# Designing a minibinder against a streptococcal lipoate protein ligase domain

The surface covered by the binder is a stretch of β-strands, an adjoining loop and the start of a helix, where aromatic side chains lie among charged ones. It belongs to a lipoate protein ligase C-terminal domain-containing protein from Streptococcus, and the sequence shown may be a single domain of that protein. The binder is a helical miniprotein of 92 residues.

Target sequence: IRYHRDGRFAGGTVDIHLEVEKGRIAKCRIYGDFFAKGNIDEVENKLIGTRLLEEDLQAVLADLDMAHYFGKISAEELVGLILSEG

Starting binder: QLIYALLIELLKFMVKNRILKGNEEVKEILFSIIESGDFKNLSDKEKKALKEVLKAIEKAEKDPNSEDYKYMKRRYGGDLSAIKDFVKELLQ

Backbone model:
């Protein structure tokens, strides 16, 4: 199943494309104009295999330097966007 | 004016994306350009960084089925050509 979610936050826009198989992320692409230095493919790769559950997504993001990869976008904002109904 | 804003947005996308993966020096120079917003008096290093941006866009165009190029095409469309032409003028 393919998901597309976009959101506007104080730290910029985020545009997430997911492919989900058996409740787990099979493919992830993160786009947007949030300003940060981190190579976003490192985050995309860490999200592969993660269940679409708040706890699981938060655990992955907790291991990341959020300022490095997302600037002012918070882990909570990102998890909320991923789990949104659209 | 409008083209400046589109170029800044494109650069913000490119510095985070795999399109410029492995070009960390280029990304650092682009971060400085984005933060200053100044395209008027580009140094030789800044011009070289923008040349690498053009090369990366052209390389991505050779893989039109890639998700990253599809995003660029969807987001920028025909403006992508105008952005490239604007960068070429900055490099003259």
């Amino acid at each position: 199943i393919r998901y597309h979610r976009d959101g506007r936050f104080a730290g910029g826009t985020v545009d997430i494309h997911l492919e989900v198989e058996k409740g787990r992320i099979a493919k992830c692409r993160i786009y947007g104009d949030f300003f940060a230095k981190g190579n976003i493919d490192e985050v995309e790769n860490k999200l592969i295999g993660t269940r679409l559950l708040e706890e699981d997504l938060q655990a992955v993001l907790a291991d990341l330097d959020m300022a490095h990869y997302f600037g002012k976008i918070s882990a909570e904002e990102l998890v909320g966007l991923i789990l949104s109904e659209g | 004016q409008l083209i400046y804003a589109l170029l800044i947005e494109l650069l913000k996308f490119m510095v985070k994306n795999r399109i410029l993966k492995g070009n960390e020096e280029v990304k650092e120079i682009l971060f400085s350009i984005i933060e200053s917003g100044d395209f008027k008096n580009l140094s030789d290093k800044e011009k070289k960084a923008l040349k690498e941006v053009l090369k990366a866009i052209e390389k991505a165009e050779k893989d039109p089925n890639s998700e990253d190029y599809k995003y660029m095409k969807r987001r920028y469309g025909g403006d992508l050509s105008a952005i490239k032409d604007f960068v070429k003028e900055l490099l003259q």

Every structure here is a computed model, and every outcome is a prediction drawn from such models, not a measurement. Each candidate is made from the running best and compared with it, and all substitutions are in the binder.

## Candidate 1: p.Lys16Asn, p.Arg18Asn and p.Glu24Leu

Lys16, in the binder's first helix, hydrogen-bonds to the backbone of target Gly32, Phe34 and Ile40. Loop residue Arg18 forms a salt bridge with target Glu44, and Glu24, in the second helix, hydrogen-bonds to target Asn39.

The candidate ranks far lower, so the starting design remains the running best. No reliable complex emerges. Removing several polar partners together may be too costly, but no single substitution can be blamed.

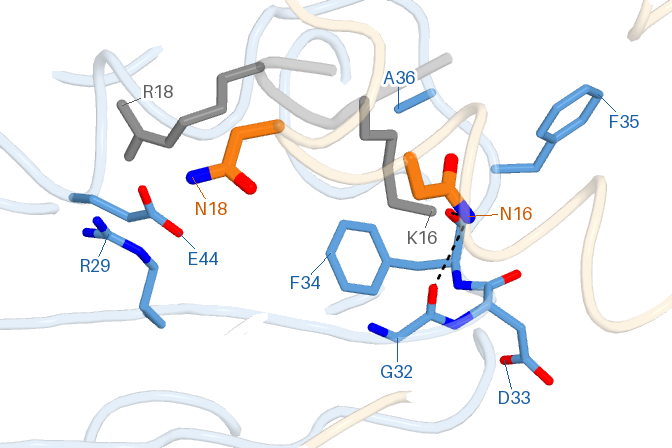
Binder p.Lys16Asn and p.Arg18Asn near target Arg29, Gly32, Phe34 and Glu44, with old side chains gray, new ones orange and target residues blue. Here and below, any dashes link polar atoms that lie close in one sampled model; the text goes by what most predictions agree on, which may be fewer bonds.

## Candidate 2: p.Glu9Tyr

Glu9, in the first helix, only grazes target Asp33.

The modelled interaction gets stronger, and this becomes the running best. Tyr9 has equally little contact with Asp33, so packing does not explain the gain. Removing a negative charge beside a target carboxylate may relieve repulsion.

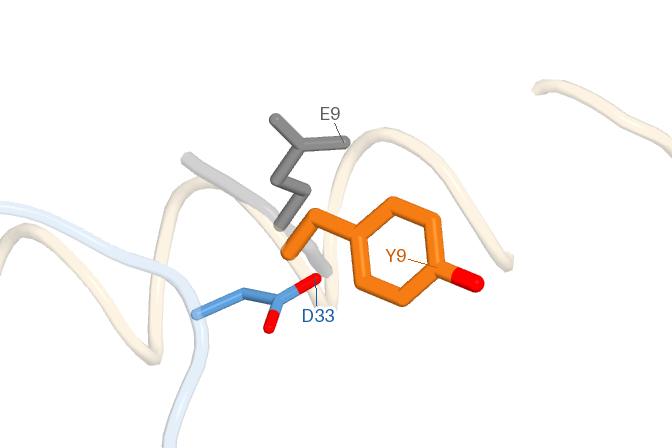
Binder p.Glu9Tyr beside target Asp33.

## Candidate 3: p.Lys16Asn and p.Ile19Trp

Besides bonding to the target backbone, Lys16 rests against target Phe34 and Ala36. Ile19, in the following loop, has no consistent partner on the target.

This pair ranks lower and is dropped. Asn16 keeps the bonds to Gly32 and Phe34 but loses Ala36 and Ile40, while Trp19 finds no lasting contact. New polar links, including binder Arg75 to target Asp33, appear as binder Glu24 releases target Asn39. The bulky tryptophan may disturb the loop, though its effect is not isolated.

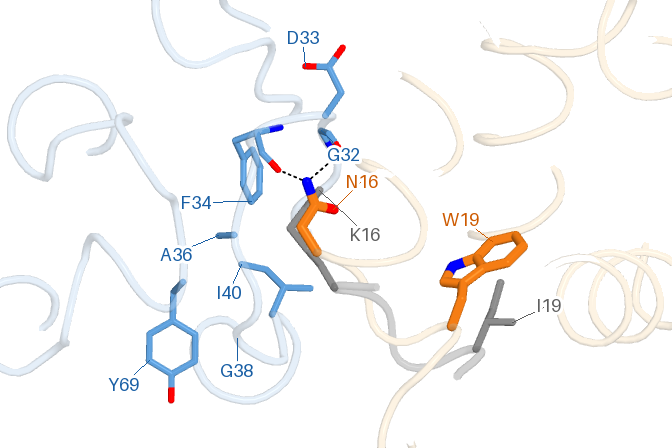
Binder p.Lys16Asn and p.Ile19Trp with target Gly32, Phe34, Ala36 and Ile40.

## Candidate 4: p.Lys12His and p.Asp68Tyr

Lys12, in the first helix, lies against target Phe35. Asp68, in the fourth, forms a salt bridge with target Arg29 and a hydrogen bond to target Tyr31.

The candidate ranks far lower and is discarded. Its placement on the target is uncertain. Tyrosine cannot supply the charge that pairs with Arg29, and histidine lacks lysine's long aliphatic stem, so either could be responsible.

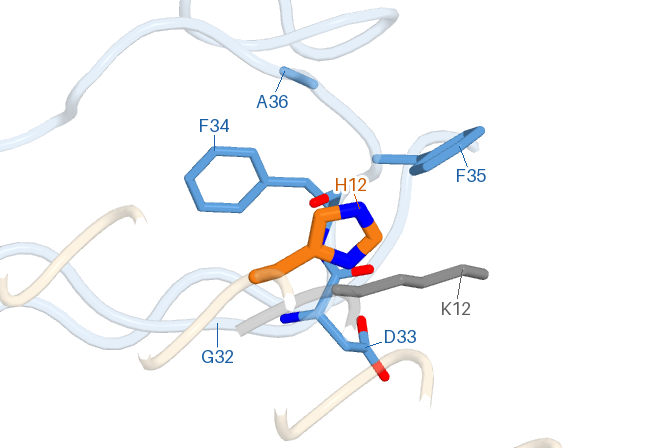
Binder p.Lys12His, laid onto the earlier design's pose, near target Asp33 and Phe35.

## Candidate 5: p.Phe13Ile

Phe13, in the first helix, sets its ring against target Tyr31.

With this substitution alone the design ranks far lower, and Phe13 stays for now. The model yields no dependable pose. Isoleucine preserves hydrophobicity but changes the shape, which suggests that hydrophobicity alone is insufficient here.

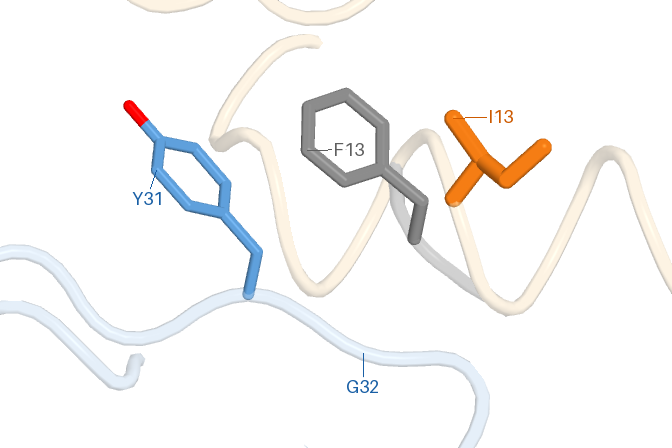
Binder p.Phe13Ile near target Tyr31 and Gly32.

## Candidate 6: p.Glu35Asp and p.Tyr71Trp

Glu35, in the binder's second helix, leans on target Phe35. Tyr71, in the fourth, contacts target Asp15 and Tyr31.

The predicted interaction gets weaker, leaving the running best unchanged. The shorter Asp35 scarcely reaches Phe35. Trp71 hydrogen-bonds to Asp15 and touches target Tyr31 and Gly32, but binder Asp68 loses its salt bridge to target Arg29. These losses plausibly outweigh what the larger ring adds.

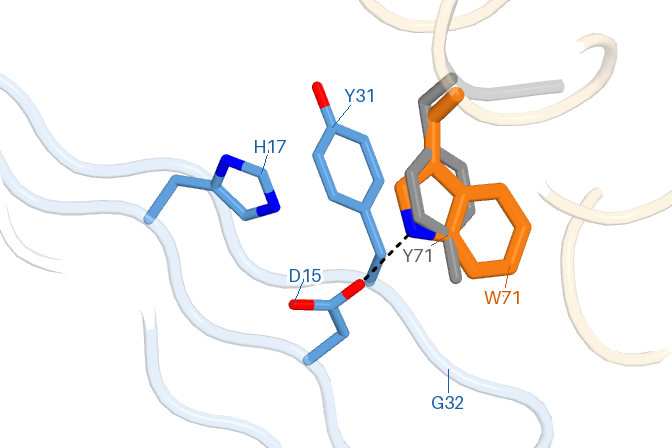
Binder p.Tyr71Trp among target Asp15, His17, Tyr31 and Gly32.

## Candidate 7: p.Asn17Leu, p.Glu24Tyr and p.Asp68Met

Loop residue Asn17 brushes target Tyr31. Glu24 bonds to target Asn39, and Asp68 engages target Arg29 and Tyr31.

The combination ranks far lower and is set aside. Without a credible pose, its new contacts are unknown. Each substitution puts a more hydrophobic side chain in place of a polar one, and losing the Arg29 salt bridge is one possible cause.

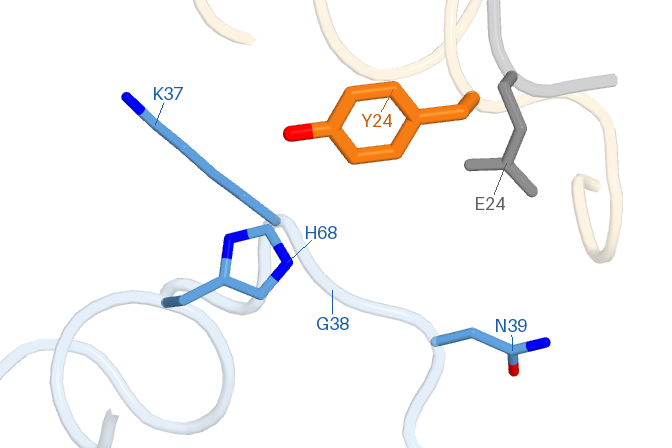
Binder p.Glu24Tyr near target Lys37, Gly38 and Asn39.

## Candidate 8: p.Glu28Asp, p.Phe31Gln and p.Asp68His

In the second helix, Glu28 forms a salt bridge with target Lys37, and Phe31 covers target Phe35, Ala36 and Lys37. Asp68 pairs with target Arg29.

This candidate ranks far lower, and the running best stands. The model cannot place it with confidence. Shortening one acid, removing another and exchanging a ring for a polar amide could each harm the interface.

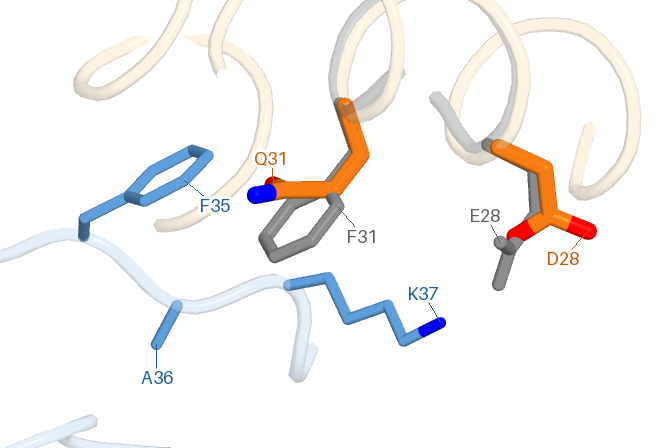
Binder p.Phe31Gln and p.Glu28Asp, laid onto the earlier design's pose, beside target Phe35, Ala36 and Lys37.

## Candidate 9: p.Lys16Asn and p.Phe86Tyr

Lys16 bonds to the target backbone at Gly32, Phe34 and Ile40. Phe86, in the fifth helix, makes no sustained contact with the target.

The modelled interaction gets much stronger, and both substitutions enter the running best. Asn16 keeps those backbone bonds, and binder Tyr71 gains a hydrogen bond to target Asp15. Tyr86 remains outside the interface.

A short amide may satisfy the backbone with less loss of flexibility than lysine. Yet Asn16 also appears in candidates 1 and 3, so its companions evidently matter, and an indirect contribution from Tyr86 cannot be excluded.

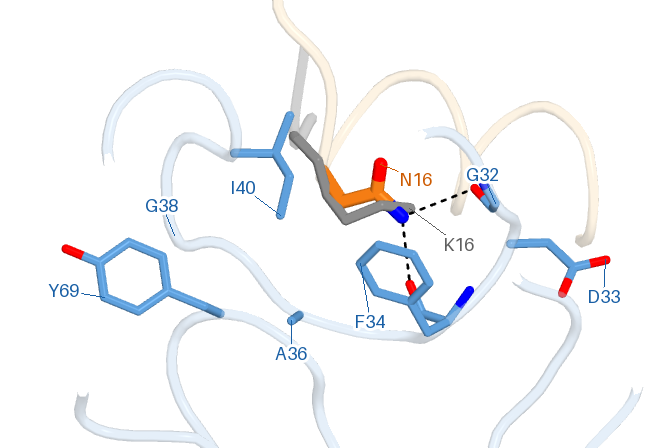
Binder p.Lys16Asn with target Gly32, Phe34, Ala36 and Ile40.

## Candidate 10: p.Phe13Val, p.Arg18Lys and p.Glu67Val

Phe13 contacts target Tyr31. Arg18 touches target Arg29 and Asp41 and pairs with target Glu44, while Glu67, in the fourth helix, forms a salt bridge with Arg29.

The candidate ranks higher and takes over as the running best. Val13 meets target Asp33, Lys18 stays beside Arg29 but leaves the acids, and Val67 rests on Arg29 while its backbone bonds to Tyr31. Binder Asn17 now hydrogen-bonds to Arg29, and binder Ile19 settles against Tyr31.

Several salt bridges disappear, including that between binder Lys21 and target Asp41. A closer fit around Arg29 and Tyr31 may more than compensate, but the credit belongs to the substitutions as a group.

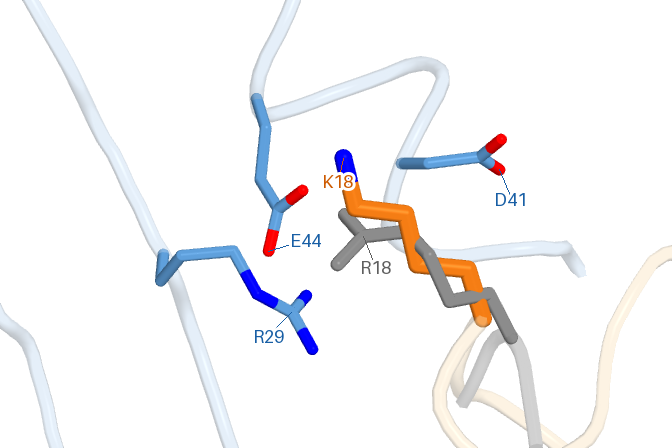
Binder p.Arg18Lys near target Arg29, Asp41 and Glu44.

## Candidate 11: p.Val15Ile

Val15, in the first helix, makes only glancing contact with target Ala36 and Asn39.

The design ranks lower, so valine is retained. Ile15 also skims target Phe35, but binder Glu24 loses its hydrogen bond to Asn39. The added carbon may nudge the neighbouring helix without providing useful packing.

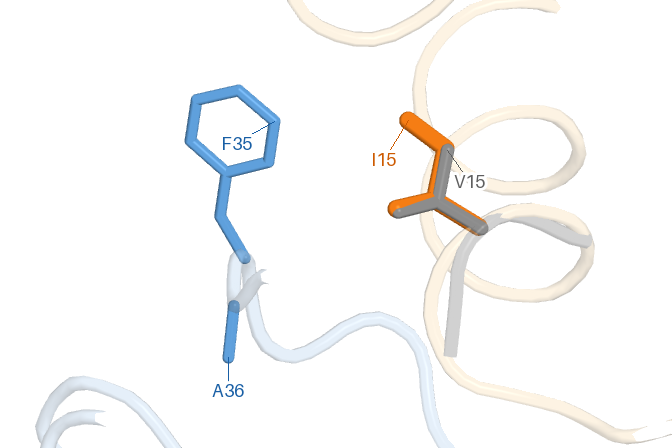
Binder p.Val15Ile beside target Phe35 and Ala36.

## Candidate 12: p.Val13Phe, p.Lys18Arg and p.Arg74Lys

Val13 touches target Asp33, and Lys18 touches target Arg29. Arg74, in the fourth helix, lies against target His4 and forms a salt bridge with target Asp15.

The modelled interaction gets much weaker, and the candidate is rejected. Phe13 returns to target Tyr31 and Arg18 to target Glu44, but Lys74 holds no stable contact. Binder Asn17 also loses its hold on target Arg29, Ile30 and Tyr31. The restored contacts apparently fail to offset these losses on the strands.

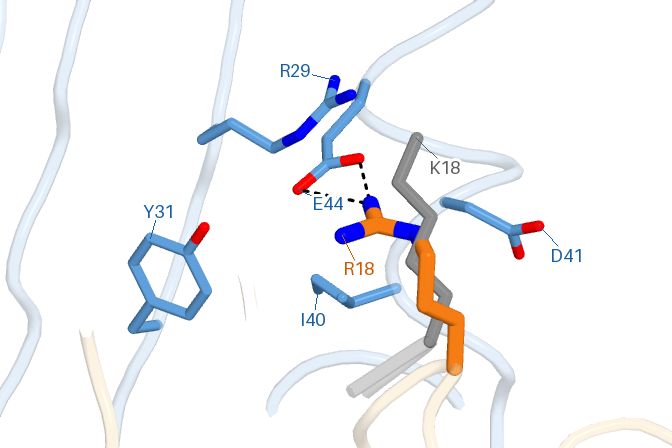
Binder p.Lys18Arg near target Arg29, Tyr31, Asp41 and Glu44.

## Candidate 13: p.Tyr9Met, p.Phe31Leu and p.Glu35Trp

Tyr9 by now rests against target Asp33. Binder Phe31 contacts target Phe35 and Lys37, and binder Glu35 also meets Phe35.

This set ranks far lower and is not carried forward. No convincing complex forms in the model. Shrinking one neighbour of Phe35 while enlarging another may spoil the fit, although losing Tyr9 could also matter.

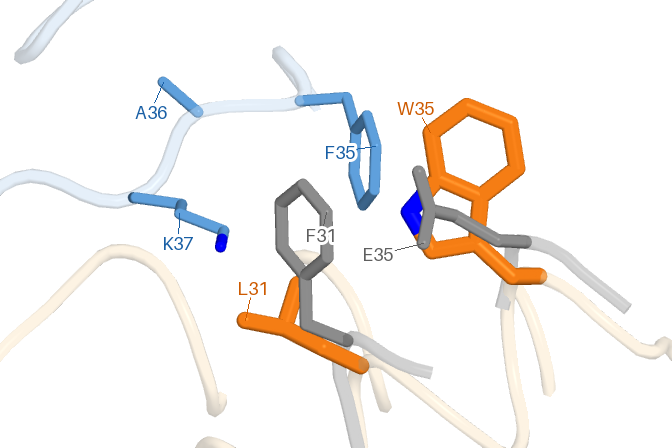
Binder p.Phe31Leu and p.Glu35Trp around target Phe35, Ala36 and Lys37.

## Candidate 14: p.Ile19Trp and p.Phe31Tyr

Ile19 lies against target Tyr31, and binder Phe31 against target Phe35 and Lys37.

The predicted interaction gets much weaker, so neither substitution is kept. Both new residues preserve those contacts, and the tyrosine adds target Ala36. However, binder Asn17 loses target Ile30 and Tyr31, and binder Glu24 loses target Asn39. As in candidate 3, tryptophan may displace nearby polar groups, though the tyrosine could share the blame.

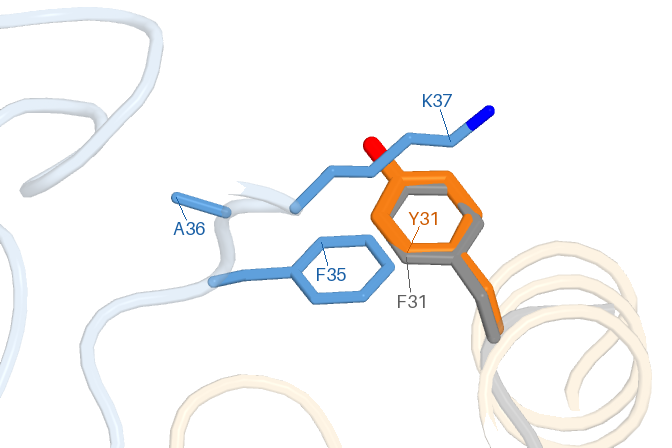
Binder p.Phe31Tyr beside target Phe35, Ala36 and Lys37.

## Candidate 15: p.Asp44Glu

Asp44, in the binder's third helix, has no regular contact with the target.

The candidate ranks about the same, and the running best is kept. Binder Glu44 likewise finds no partner. Little change is expected from a substitution that conserves charge outside the interface.

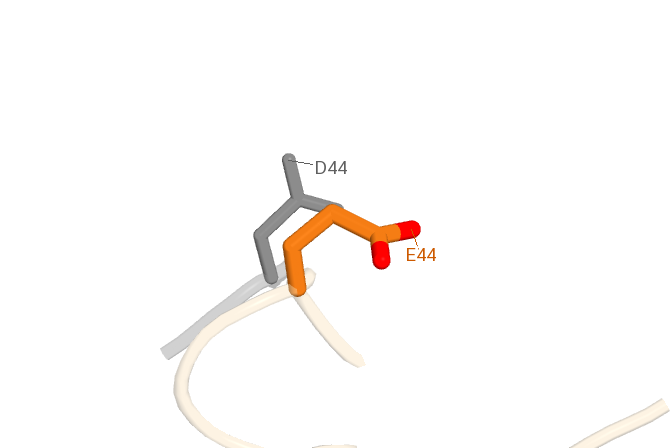
Binder p.Asp44Glu, with no target residue close enough to be drawn.

## Candidate 16: p.Lys18Arg and p.Asp68Arg

Lys18 sits against the similarly charged target Arg29. Asp68 forms a salt bridge with that arginine and bonds to target Tyr31 through both side chain and backbone.

The pair ranks far lower and is abandoned. Its pose is unresolved. Since earlier designs accommodate Arg18, the likelier cause is the charge reversal at position 68, which would turn attraction to Arg29 into repulsion.

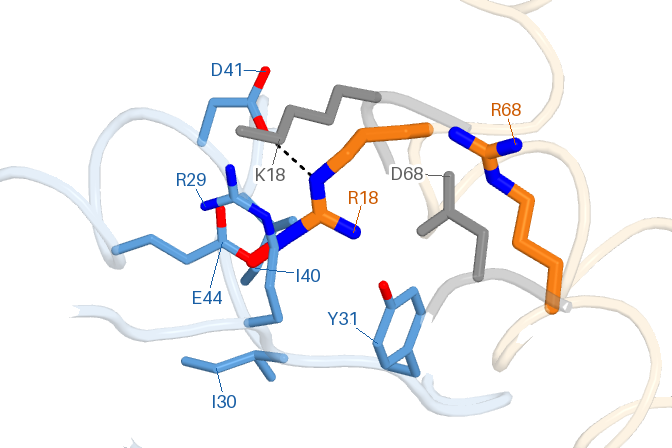
Binder p.Lys18Arg and p.Asp68Arg around target Arg29, Ile30 and Tyr31.

## Candidate 17: p.Val13Ile

Val13 nestles against target Asp33.

This substitution ranks far lower, and Val13 stays. As in candidate 5, isoleucine leaves no trustworthy pose. Both the smaller valine and the larger phenylalanine permit a complex, so size alone is not the reason, and the contacts do not explain the failure.

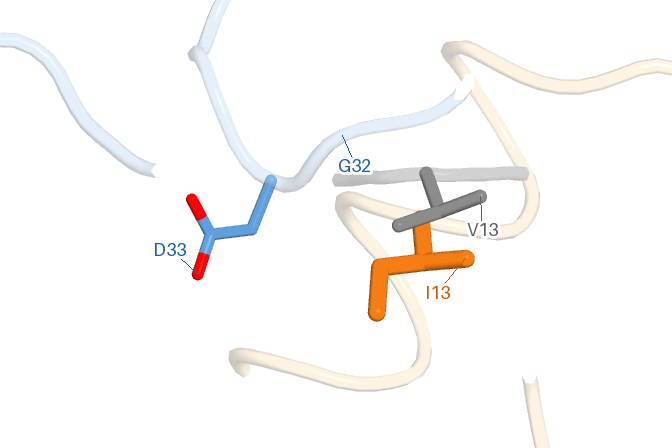
Binder p.Val13Ile near target Gly32 and Asp33.

## The resulting design

Candidate 10 is the best overall, carrying p.Glu9Tyr, p.Phe13Val, p.Lys16Asn, p.Arg18Lys, p.Glu67Val and p.Phe86Tyr. It ranks far higher than the starting design, and its interface is predicted with confidence.

Final binder: QLIYALLIYLLKVMVNNKILKGNEEVKEILFSIIESGDFKNLSDKEKKALKEVLKAIEKAEKDPNSVDYKYMKRRYGGDLSAIKDYVKELLQ

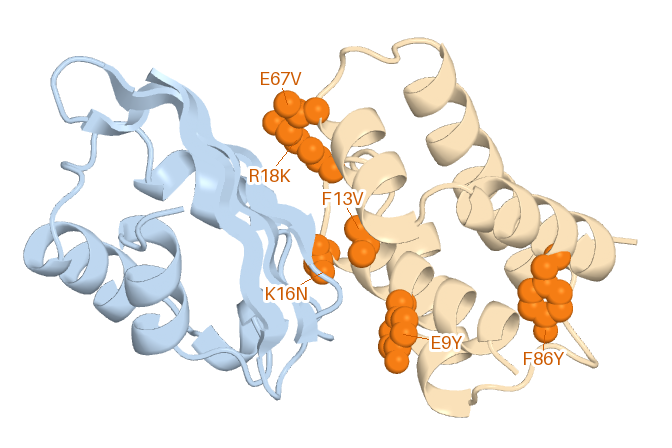
The whole final complex, with the target pale blue, the binder pale orange and side chains that differ from the start as orange spheres.

## What this target asks of a binder

On the strands, the predictions favor an acid at binder position 68, paired with target Arg29 and bonded to target Tyr31. Every candidate replacing it loses a reliable pose, although each carries other substitutions too. Around it, the favored design has a small amide at 17, compact hydrophobic residues at 19 and 67, tyrosine at 71, and arginine at 74 reaching target Asp15.

Along the target loop, the predictions favor asparagine at binder position 16 for backbone hydrogen bonds, tyrosine over glutamate at 9 beside target Asp33, and valine at 13 in company with Lys18 and Val67. Binder Lys12, Phe31, Ile34 and Glu35 surround target Phe35, while binder Glu24 and Lys27 bond to target Asn39.

The clearest substitutions to avoid are isoleucine at binder positions 13 and 15, each tested alone. Tryptophan at 19 and replacements of Phe31 also fare poorly, though only in combinations. More generally, the models favor preserving the fit around target Arg29, Tyr31 and Phe35 over adding bulk or peripheral salt bridges.